# Mutating a minibinder against an Eggerthella C_GCAxxG_C_C family protein

The target is a C_GCAxxG_C_C family protein from Eggerthella.

Target sequence: MGDKAKEAVRLYAKGCTCAQSVLVPFADELGLDEDAALKLAEGYGGGFAATQEMCGAMVSATAIVSHRYSTGVPGDLEGRAVVFGKVRAALGEFEQKYHGVTCFDVLKGERPVPFKCAEKVKDAALIVEKMQKESDAATA

Starting binder sequence: QTLDEYFEEALELAEDTDQKDFYGDVIRTIEALVYNNDSDDEALEEVRELFKKAVKVMAMLEDDDDDVDLEVELMDIFAEILEILLKNQ

Computed backbone of the complex, before any changes:
């Protein structure tokens, strides 16, 4: 456990946004090369282009969870309920530690500075990794 | 040790990391902010103590470069320094 989280932290230390840092370690699983994953995720940094809305690390975590567990079938309400349940669980775990899920709340109303969200990046990746390992174990 | 001595040591330690360009840029940015800062002596002493701690963490990372918790700690220290210096800009 933790290999994706280690990669996410190292990407953040190299200057990736929080969203890029969480998404890129999972790029192969998403069918994306690194360049595509970097480009896709960049704008969600700082809670959507520094507007401090939804936490960019958790946007990427949500995308990964959605991709892993979605049936990809429009209108599949039973399949959607599974995805929504897993996303809510991931957000709940993050919220329990940080007392919010927005960049604004996580940073307690302060503006972002470089490196400030290293632990949030680590935790978002860990939440996804743990979820995937637990679901894999349950179906083994 | 003075803050200038800590800057020099930190830049030397950064050269031995995979993040040398980014850490080097961050350290030089902090140095520039300190040099051009109107902050009071208390704020600059806090920055010096934090940078001392950062150098110790960087030295530990040289011995154990796979410790993600130390990397997070280092980034948290840099962020705290930047918050102090940027509030007075």
């Amino acid at each position: 456990m933790g290999d994706k989280a280690k990669e996410a932290v190292r990407l953040y230390a190299k200057g990736c946004t929080c969203a890029q840092s969480v998404l890129v370690p999972f790029a192969d699983e998403l069918g994306l090369d690194e360049d595509a994953a970097l480009k896709l995720a960049e704008g969600y940094g700082g809670g959507f282009a520094a507007t401090q809305e939804m936490c960019g690390a958790m946007v990427s975590a949500t995308a990964i969870v959605s991709h892993r567990y979605s049936t990809g079938v429009p209108g599949d309400l039973e399949g959607r309920a599974v995805v929504f349940g897993k996303v809510r669980a991931a957000l709940g775990e993050f919220e329990q530690k940080y007392h919010g899920v927005t960049c604004f709340d996580v940073l307690k109303g302060e503006r972002p500075v470089p490196f400030k969200c290293a632990e949030k990046v680590k935790d978002a990746a860990l939440i996804v990794e743990k979820m995937q390992k637990e679901s894999d174990a349950a179906t083994a | 040790q003075t803050l200038d001595e800590y800057f020099e040591e930190a830049l030397e330690l950064a050269e031995d990391t995979d993040q040398k360009d980014f850490y080097g840029d961050v350290i030089r940015t902090i140095e520039a902010l300190v040099y051009n800062n109107d902050s009071d002596d208390e704020a600059l002493e806090e920055v010096r103590e934090l940078f001392k701690k950062a150098v110790k963490v960087m030295a530990m990372l040289e011995d154990d470069d796979d410790d993600v918790d130390l990397e997070v700690e280092l980034m948290d220290i840099f962020a705290e320094i930047l918050e102090i210096l940027l509030k007075n800009q």

Every structure and outcome here is a computed prediction, and none comes from a binding measurement.

## E83->T

Is the E83->T variant predicted to gain or lose affinity?

Result: Likely to gain. In binder helix 4, E83 lies against target V113 and forms a salt bridge with K116, but also approaches the like-charged E110. Threonine only grazes all three, while binder V68 gains contact with target M1. A small, neutral side chain may relieve enough repulsion to outweigh the lost bridge. This becomes the best design so far.

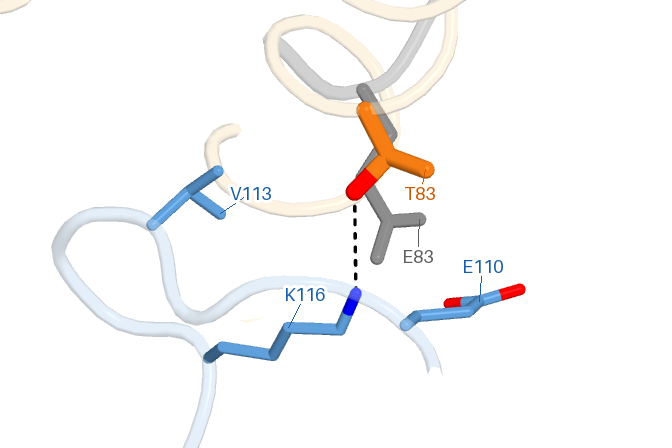
E83->T beside target E110, V113 and K116, with the old side chain gray, the new one orange and target residues blue. Only one of the repeated predictions is pictured each time, with dashes for its possible hydrogen bonds; the text goes by what most predictions agree on, which may be fewer bonds.

## F22->L + A79->G

For predicted binding, is F22->L + A79->G an upgrade or a downgrade?

Result: Neither; a sideways move. In binder helix 2, leucine keeps phenylalanine's contacts with target K14 and F115 and trades G15 for A13. In helix 4, glycine loosens alanine's hold on target F115 and K116, and binder E80 nears the like-charged target E110. The effects may be small or may cancel. Neither mutation is kept.

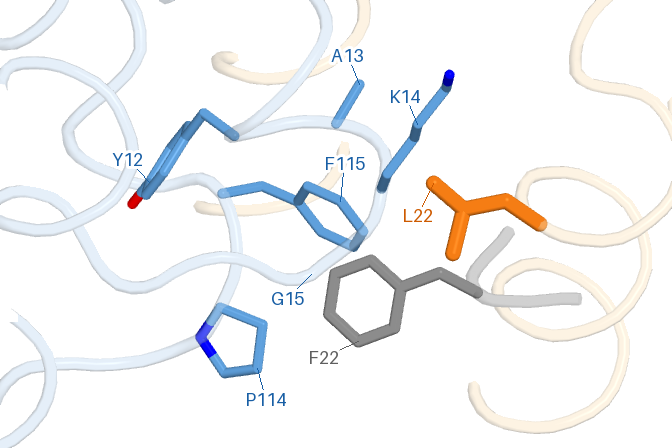
F22->L near target A13, K14, G15 and F115.

## Q19->K + M75->F

Does Q19->K + M75->F leave predicted affinity intact?

Result: No, it drops sharply, and no reliable binding arrangement emerges. Binder loop residue Q19 normally touches target A13 and K14, while M75 in helix 4 nestles among Y12, A13, F115 and A118. Lysine could repel K14, or a rigid ring could fit poorly where flexible methionine sits.

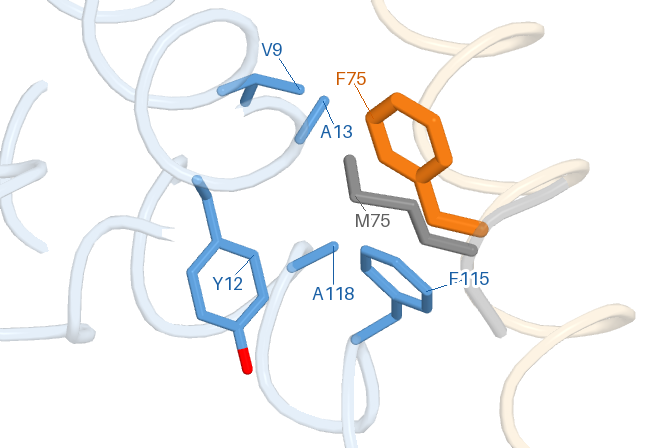
M75->F among target V9, Y12, A13, F115 and A118.

## E71->F

True or false: compared with the best design so far, E71->F changes predicted binding very little.

Result: False; it deteriorates. In that design, E71 in helix 4 only brushes target V9 and R10. Phenylalanine reaches target A13, but binder V72 loses contact with target E119. The new contact may not make up for removing a negative charge near R10.

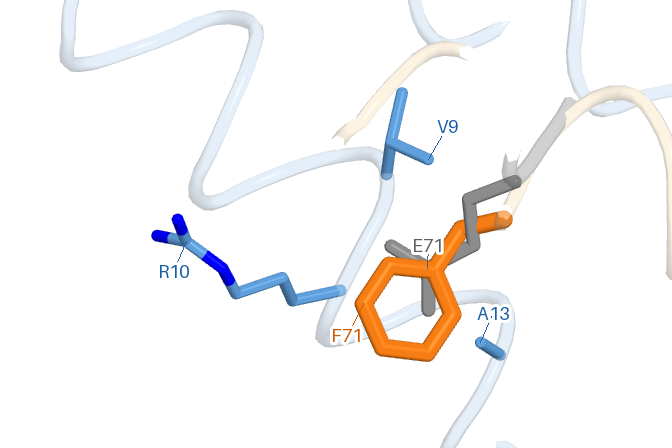
E71->F beside target V9, R10 and A13.

## V72->Y + L82->F

Assess whether V72->Y + L82->F is expected to gain or lose affinity.

Result: Likely to lose. In helix 4, tyrosine keeps valine's contacts with target A118 and E119 but gives up V9, while phenylalanine, like leucine, meets V113 and P114. Binder D69 loses its salt bridge to target K122 and binder A79 leaves target K116, although binder Y23 gains a hydrogen bond to the target's A13 backbone. The added bulk may shift the helix.

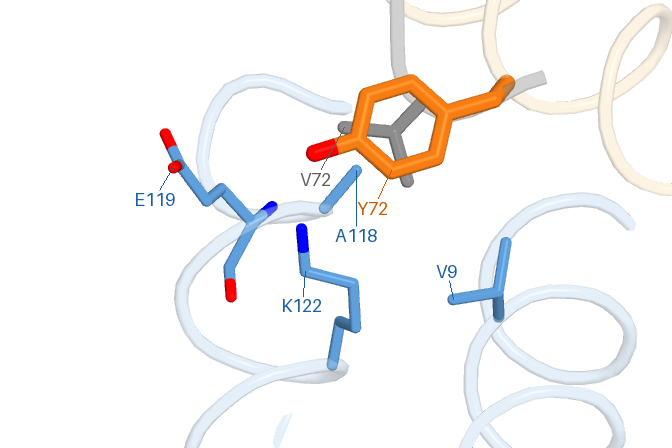
V72->Y near target V9, A118, E119 and K122.

## D18->S + E71->V

Is D18->S + E71->V a predicted upgrade or downgrade?

Result: A large downgrade, with no dependable model of the complex. Binder loop residue D18 lies just within reach of target K14, as binder E71 does of target R10. Removing both acids may weaken attraction to these positive residues, though their separate contributions are unknown.

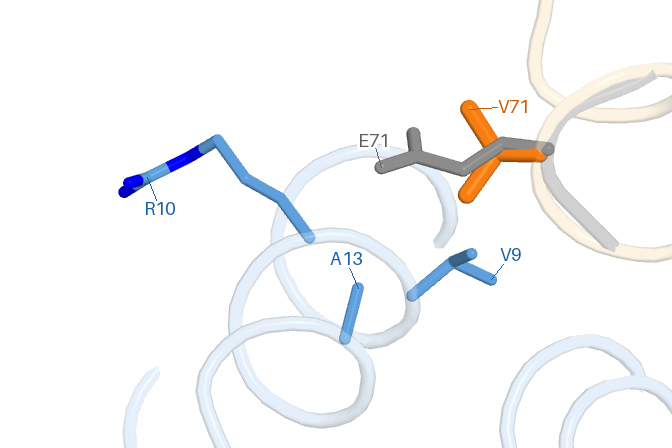
E71->V beside target V9, R10 and A13.

## A79->V + T83->S

Is affinity expected to stay intact with A79->V + T83->S?

Result: No, it falls steeply, and the binder's placement becomes uncertain. Binder A79 rests against target F115 and K116, where branched valine may not fit. Serine removes a methyl group from the lightly engaged T83. Crowding is plausible, but the pair does not isolate it.

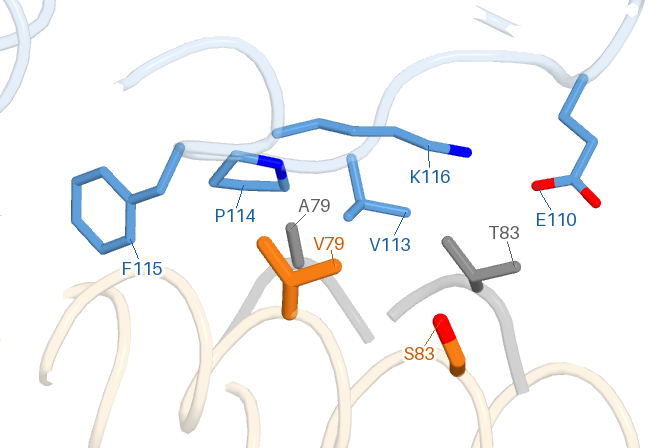
A79->V + T83->S opposite target E110, V113, P114, F115 and K116.

## M75->H + T83->Y

True or false: M75->H + T83->Y makes little difference to modelled binding.

Result: False; it deteriorates greatly, leaving no trustworthy bound structure. Histidine puts a polar ring where methionine meets the largely nonpolar target patch of Y12, A13, F115 and A118. Tyrosine adds bulk where threonine skims target E110, V113 and K116. Either could be responsible.

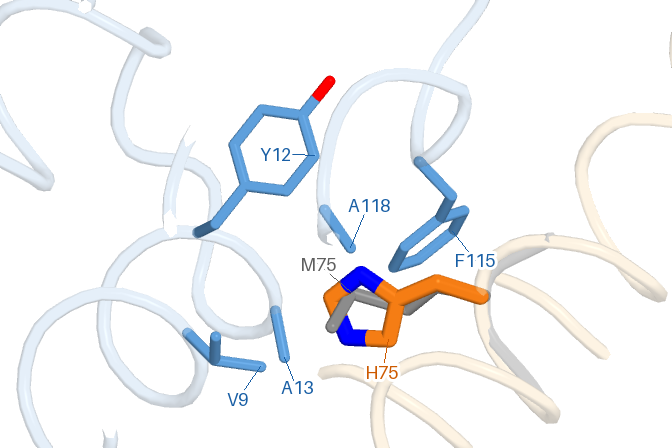
M75->H among target V9, Y12, A13, F115 and A118.

## F22->Y

Is the F22->Y variant predicted to gain or lose affinity?

Result: Likely neither; predicted affinity holds about steady. Tyrosine preserves the ring's contacts with target K14, G15 and F115 and adds A13. Its hydroxyl seems tolerated without offering an advantage, so the binder keeps F22.

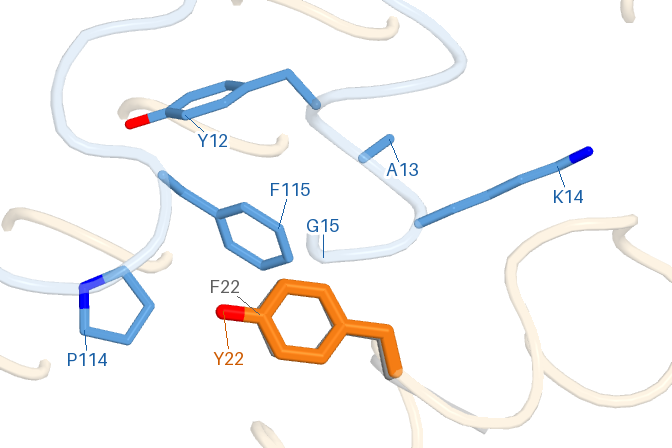
F22->Y near target A13, K14, G15 and F115.

## E71->Y

For predicted binding, is E71->Y an upgrade or a downgrade?

Result: A downgrade. Tyrosine makes only glancing contact with target V9, R10 and A13. As with phenylalanine, the binder gives up a charge that complements R10, which suggests that glutamate matters even when its direct contact is light.

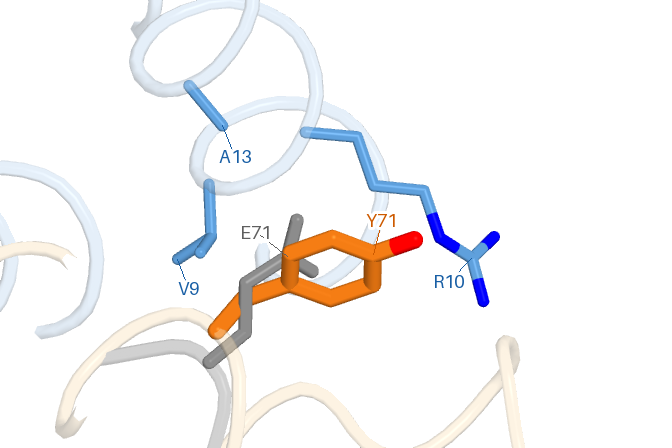
E71->Y beside target V9, R10 and A13.

## T83->Y

Does T83->Y alone leave computed affinity intact?

Result: No, it drops heavily, and the binder finds no convincing position. Tyrosine may be too large for the space threonine occupies beside target E110, V113 and K116. Because this mutation is so damaging alone, its earlier pairing says little about M75->H.

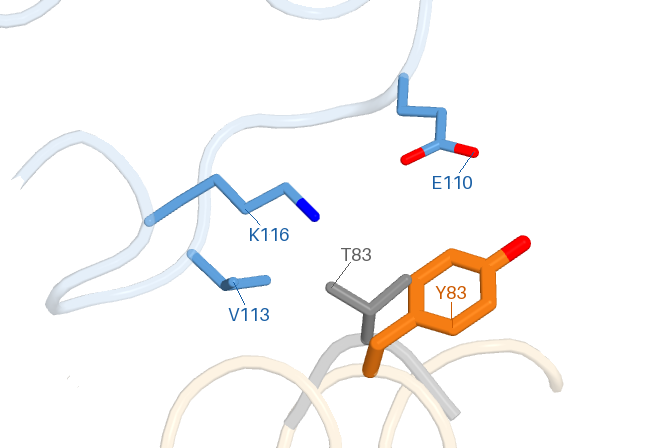
T83->Y beside target E110, V113 and K116.

## Q89->W

True or false: Q89->W changes predicted binding very little.

Result: False; it deteriorates, and the modelled complex becomes unreliable. Q89, the binder's last residue, has no lasting contact with the target, so the contacts do not explain why a large aromatic side chain hurts here.

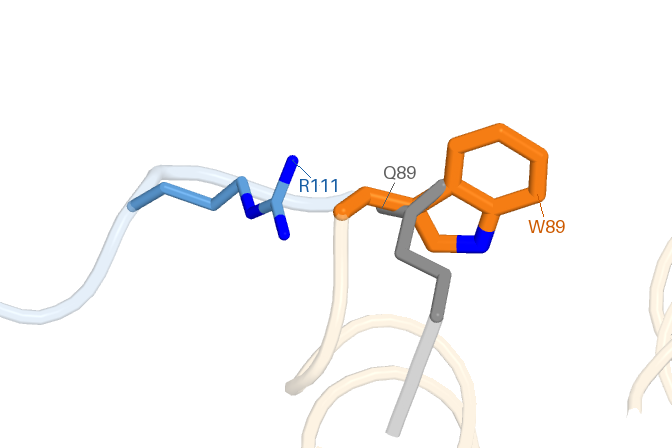
Q89->W near target R111, with the variant overlaid on the earlier design's pose.

## A79->R

Assess whether A79->R is predicted to gain or lose affinity.

Result: Likely to lose a great deal, with no well-defined binding mode. Alanine fits against target F115 and K116, whereas arginine brings bulk and a positive charge beside that lysine. Together with the valine-containing variant, this suggests that binder position 79 has little spare room.

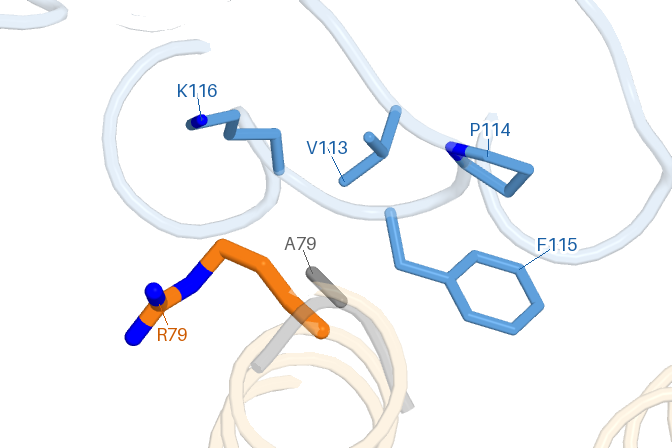
A79->R facing target V113, P114, F115 and K116.

## F22->G

Is F22->G expected to be an upgrade or a downgrade?

Result: A large upgrade. Phenylalanine lies against target K14, G15 and F115, while glycine only skims A13, K14 and F115. The contacts do not explain the gain, especially as glycine usually destabilizes helices. Removing the side chain may let the surfaces settle together in a way that leucine and tyrosine do not. This becomes the best design so far.

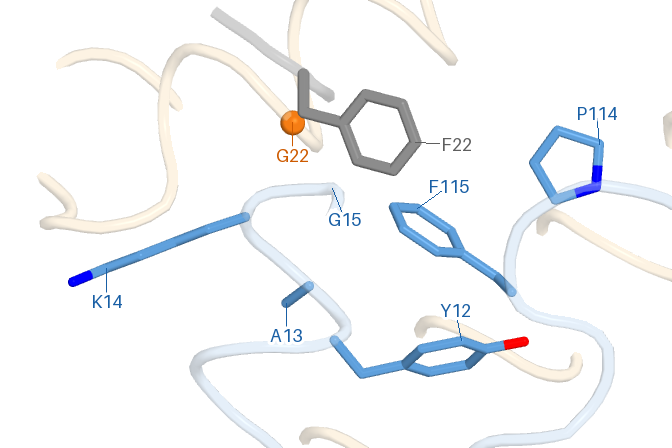
F22->G near target A13, K14, G15 and F115.

## V72->I + L86->V

Does V72->I + L86->V leave predicted affinity unchanged?

Result: No, it actually increases. In helix 4, isoleucine keeps valine's contacts with target V9 and A118 and trades E119 for K122. At binder position 86, leucine only grazes target R111 and V113, whereas valine rests against R111. A better nonpolar fit may outweigh the loss of binder D69's salt bridge to target K122, but neither mutation can be credited alone. Both are carried forward.

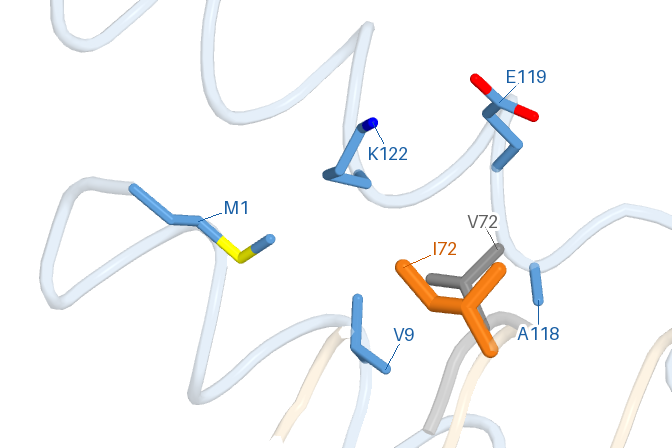
V72->I near target V9, A118, E119 and K122.

## Y23->D

True or false: Y23->D has little effect on computed binding.

Result: False; it deteriorates severely. In binder helix 2, tyrosine covers target A13 and F115. Aspartate makes no stable contact, and binder Q19 also loses touch with target A13 and K14. A short, charged side chain appears unable to replace the ring on this nonpolar surface, so Y23 stays.

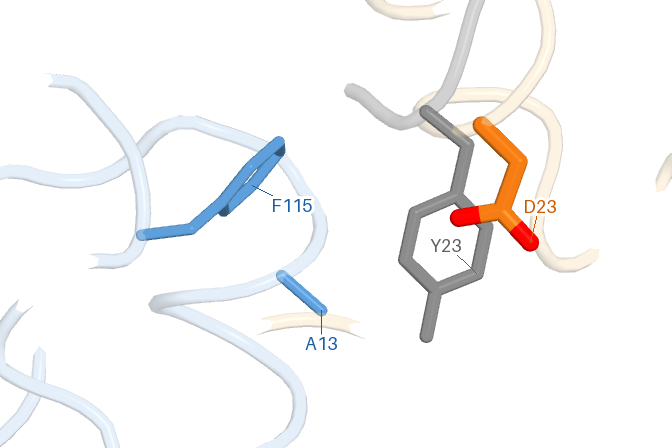
Y23->D beside target A13 and F115.

## The final design

The best design overall carries F22->G + V72->I + E83->T + L86->V. It is predicted to bind far better than the starting design, with a confidently modelled interface.

Final binder sequence: QTLDEYFEEALELAEDTDQKDGYGDVIRTIEALVYNNDSDDEALEEVRELFKKAVKVMAMLEDDDDDVDLEIELMDIFAEILTILVKNQ

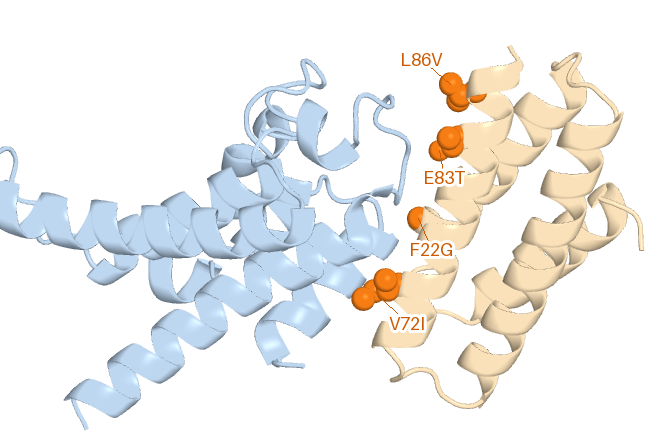
The final complex, with the target pale blue, the binder pale orange and side chains that differ from the start as orange spheres.

## What this target wants from a binder

The predictions favor nonpolar coverage of target F115, which binder Y23, V26, M75, F78 and A79 surround. They support keeping the aromatic ring at binder position 23 and a small alanine at 79. Flexible M75 also reaches target Y12, A13 and A118, though it is never mutated alone. Medium-sized aliphatic side chains extend the interface, with binder V68 and I72 against target V9, binder L82 against target V113 and P114, and binder V86 against target R111.

At the edges, the models favor complementary charges: binder D66 and E71 pair with target R10, and binder K87 with target E110. Less bulk is preferred at two binder positions, with glycine at 22 and small, neutral threonine at 83.

The predictions argue against aspartate at binder position 23, aromatic replacements for E71, arginine at 79, glutamate or tyrosine at 83, tryptophan at 89, and paired aromatics at 72 and 82.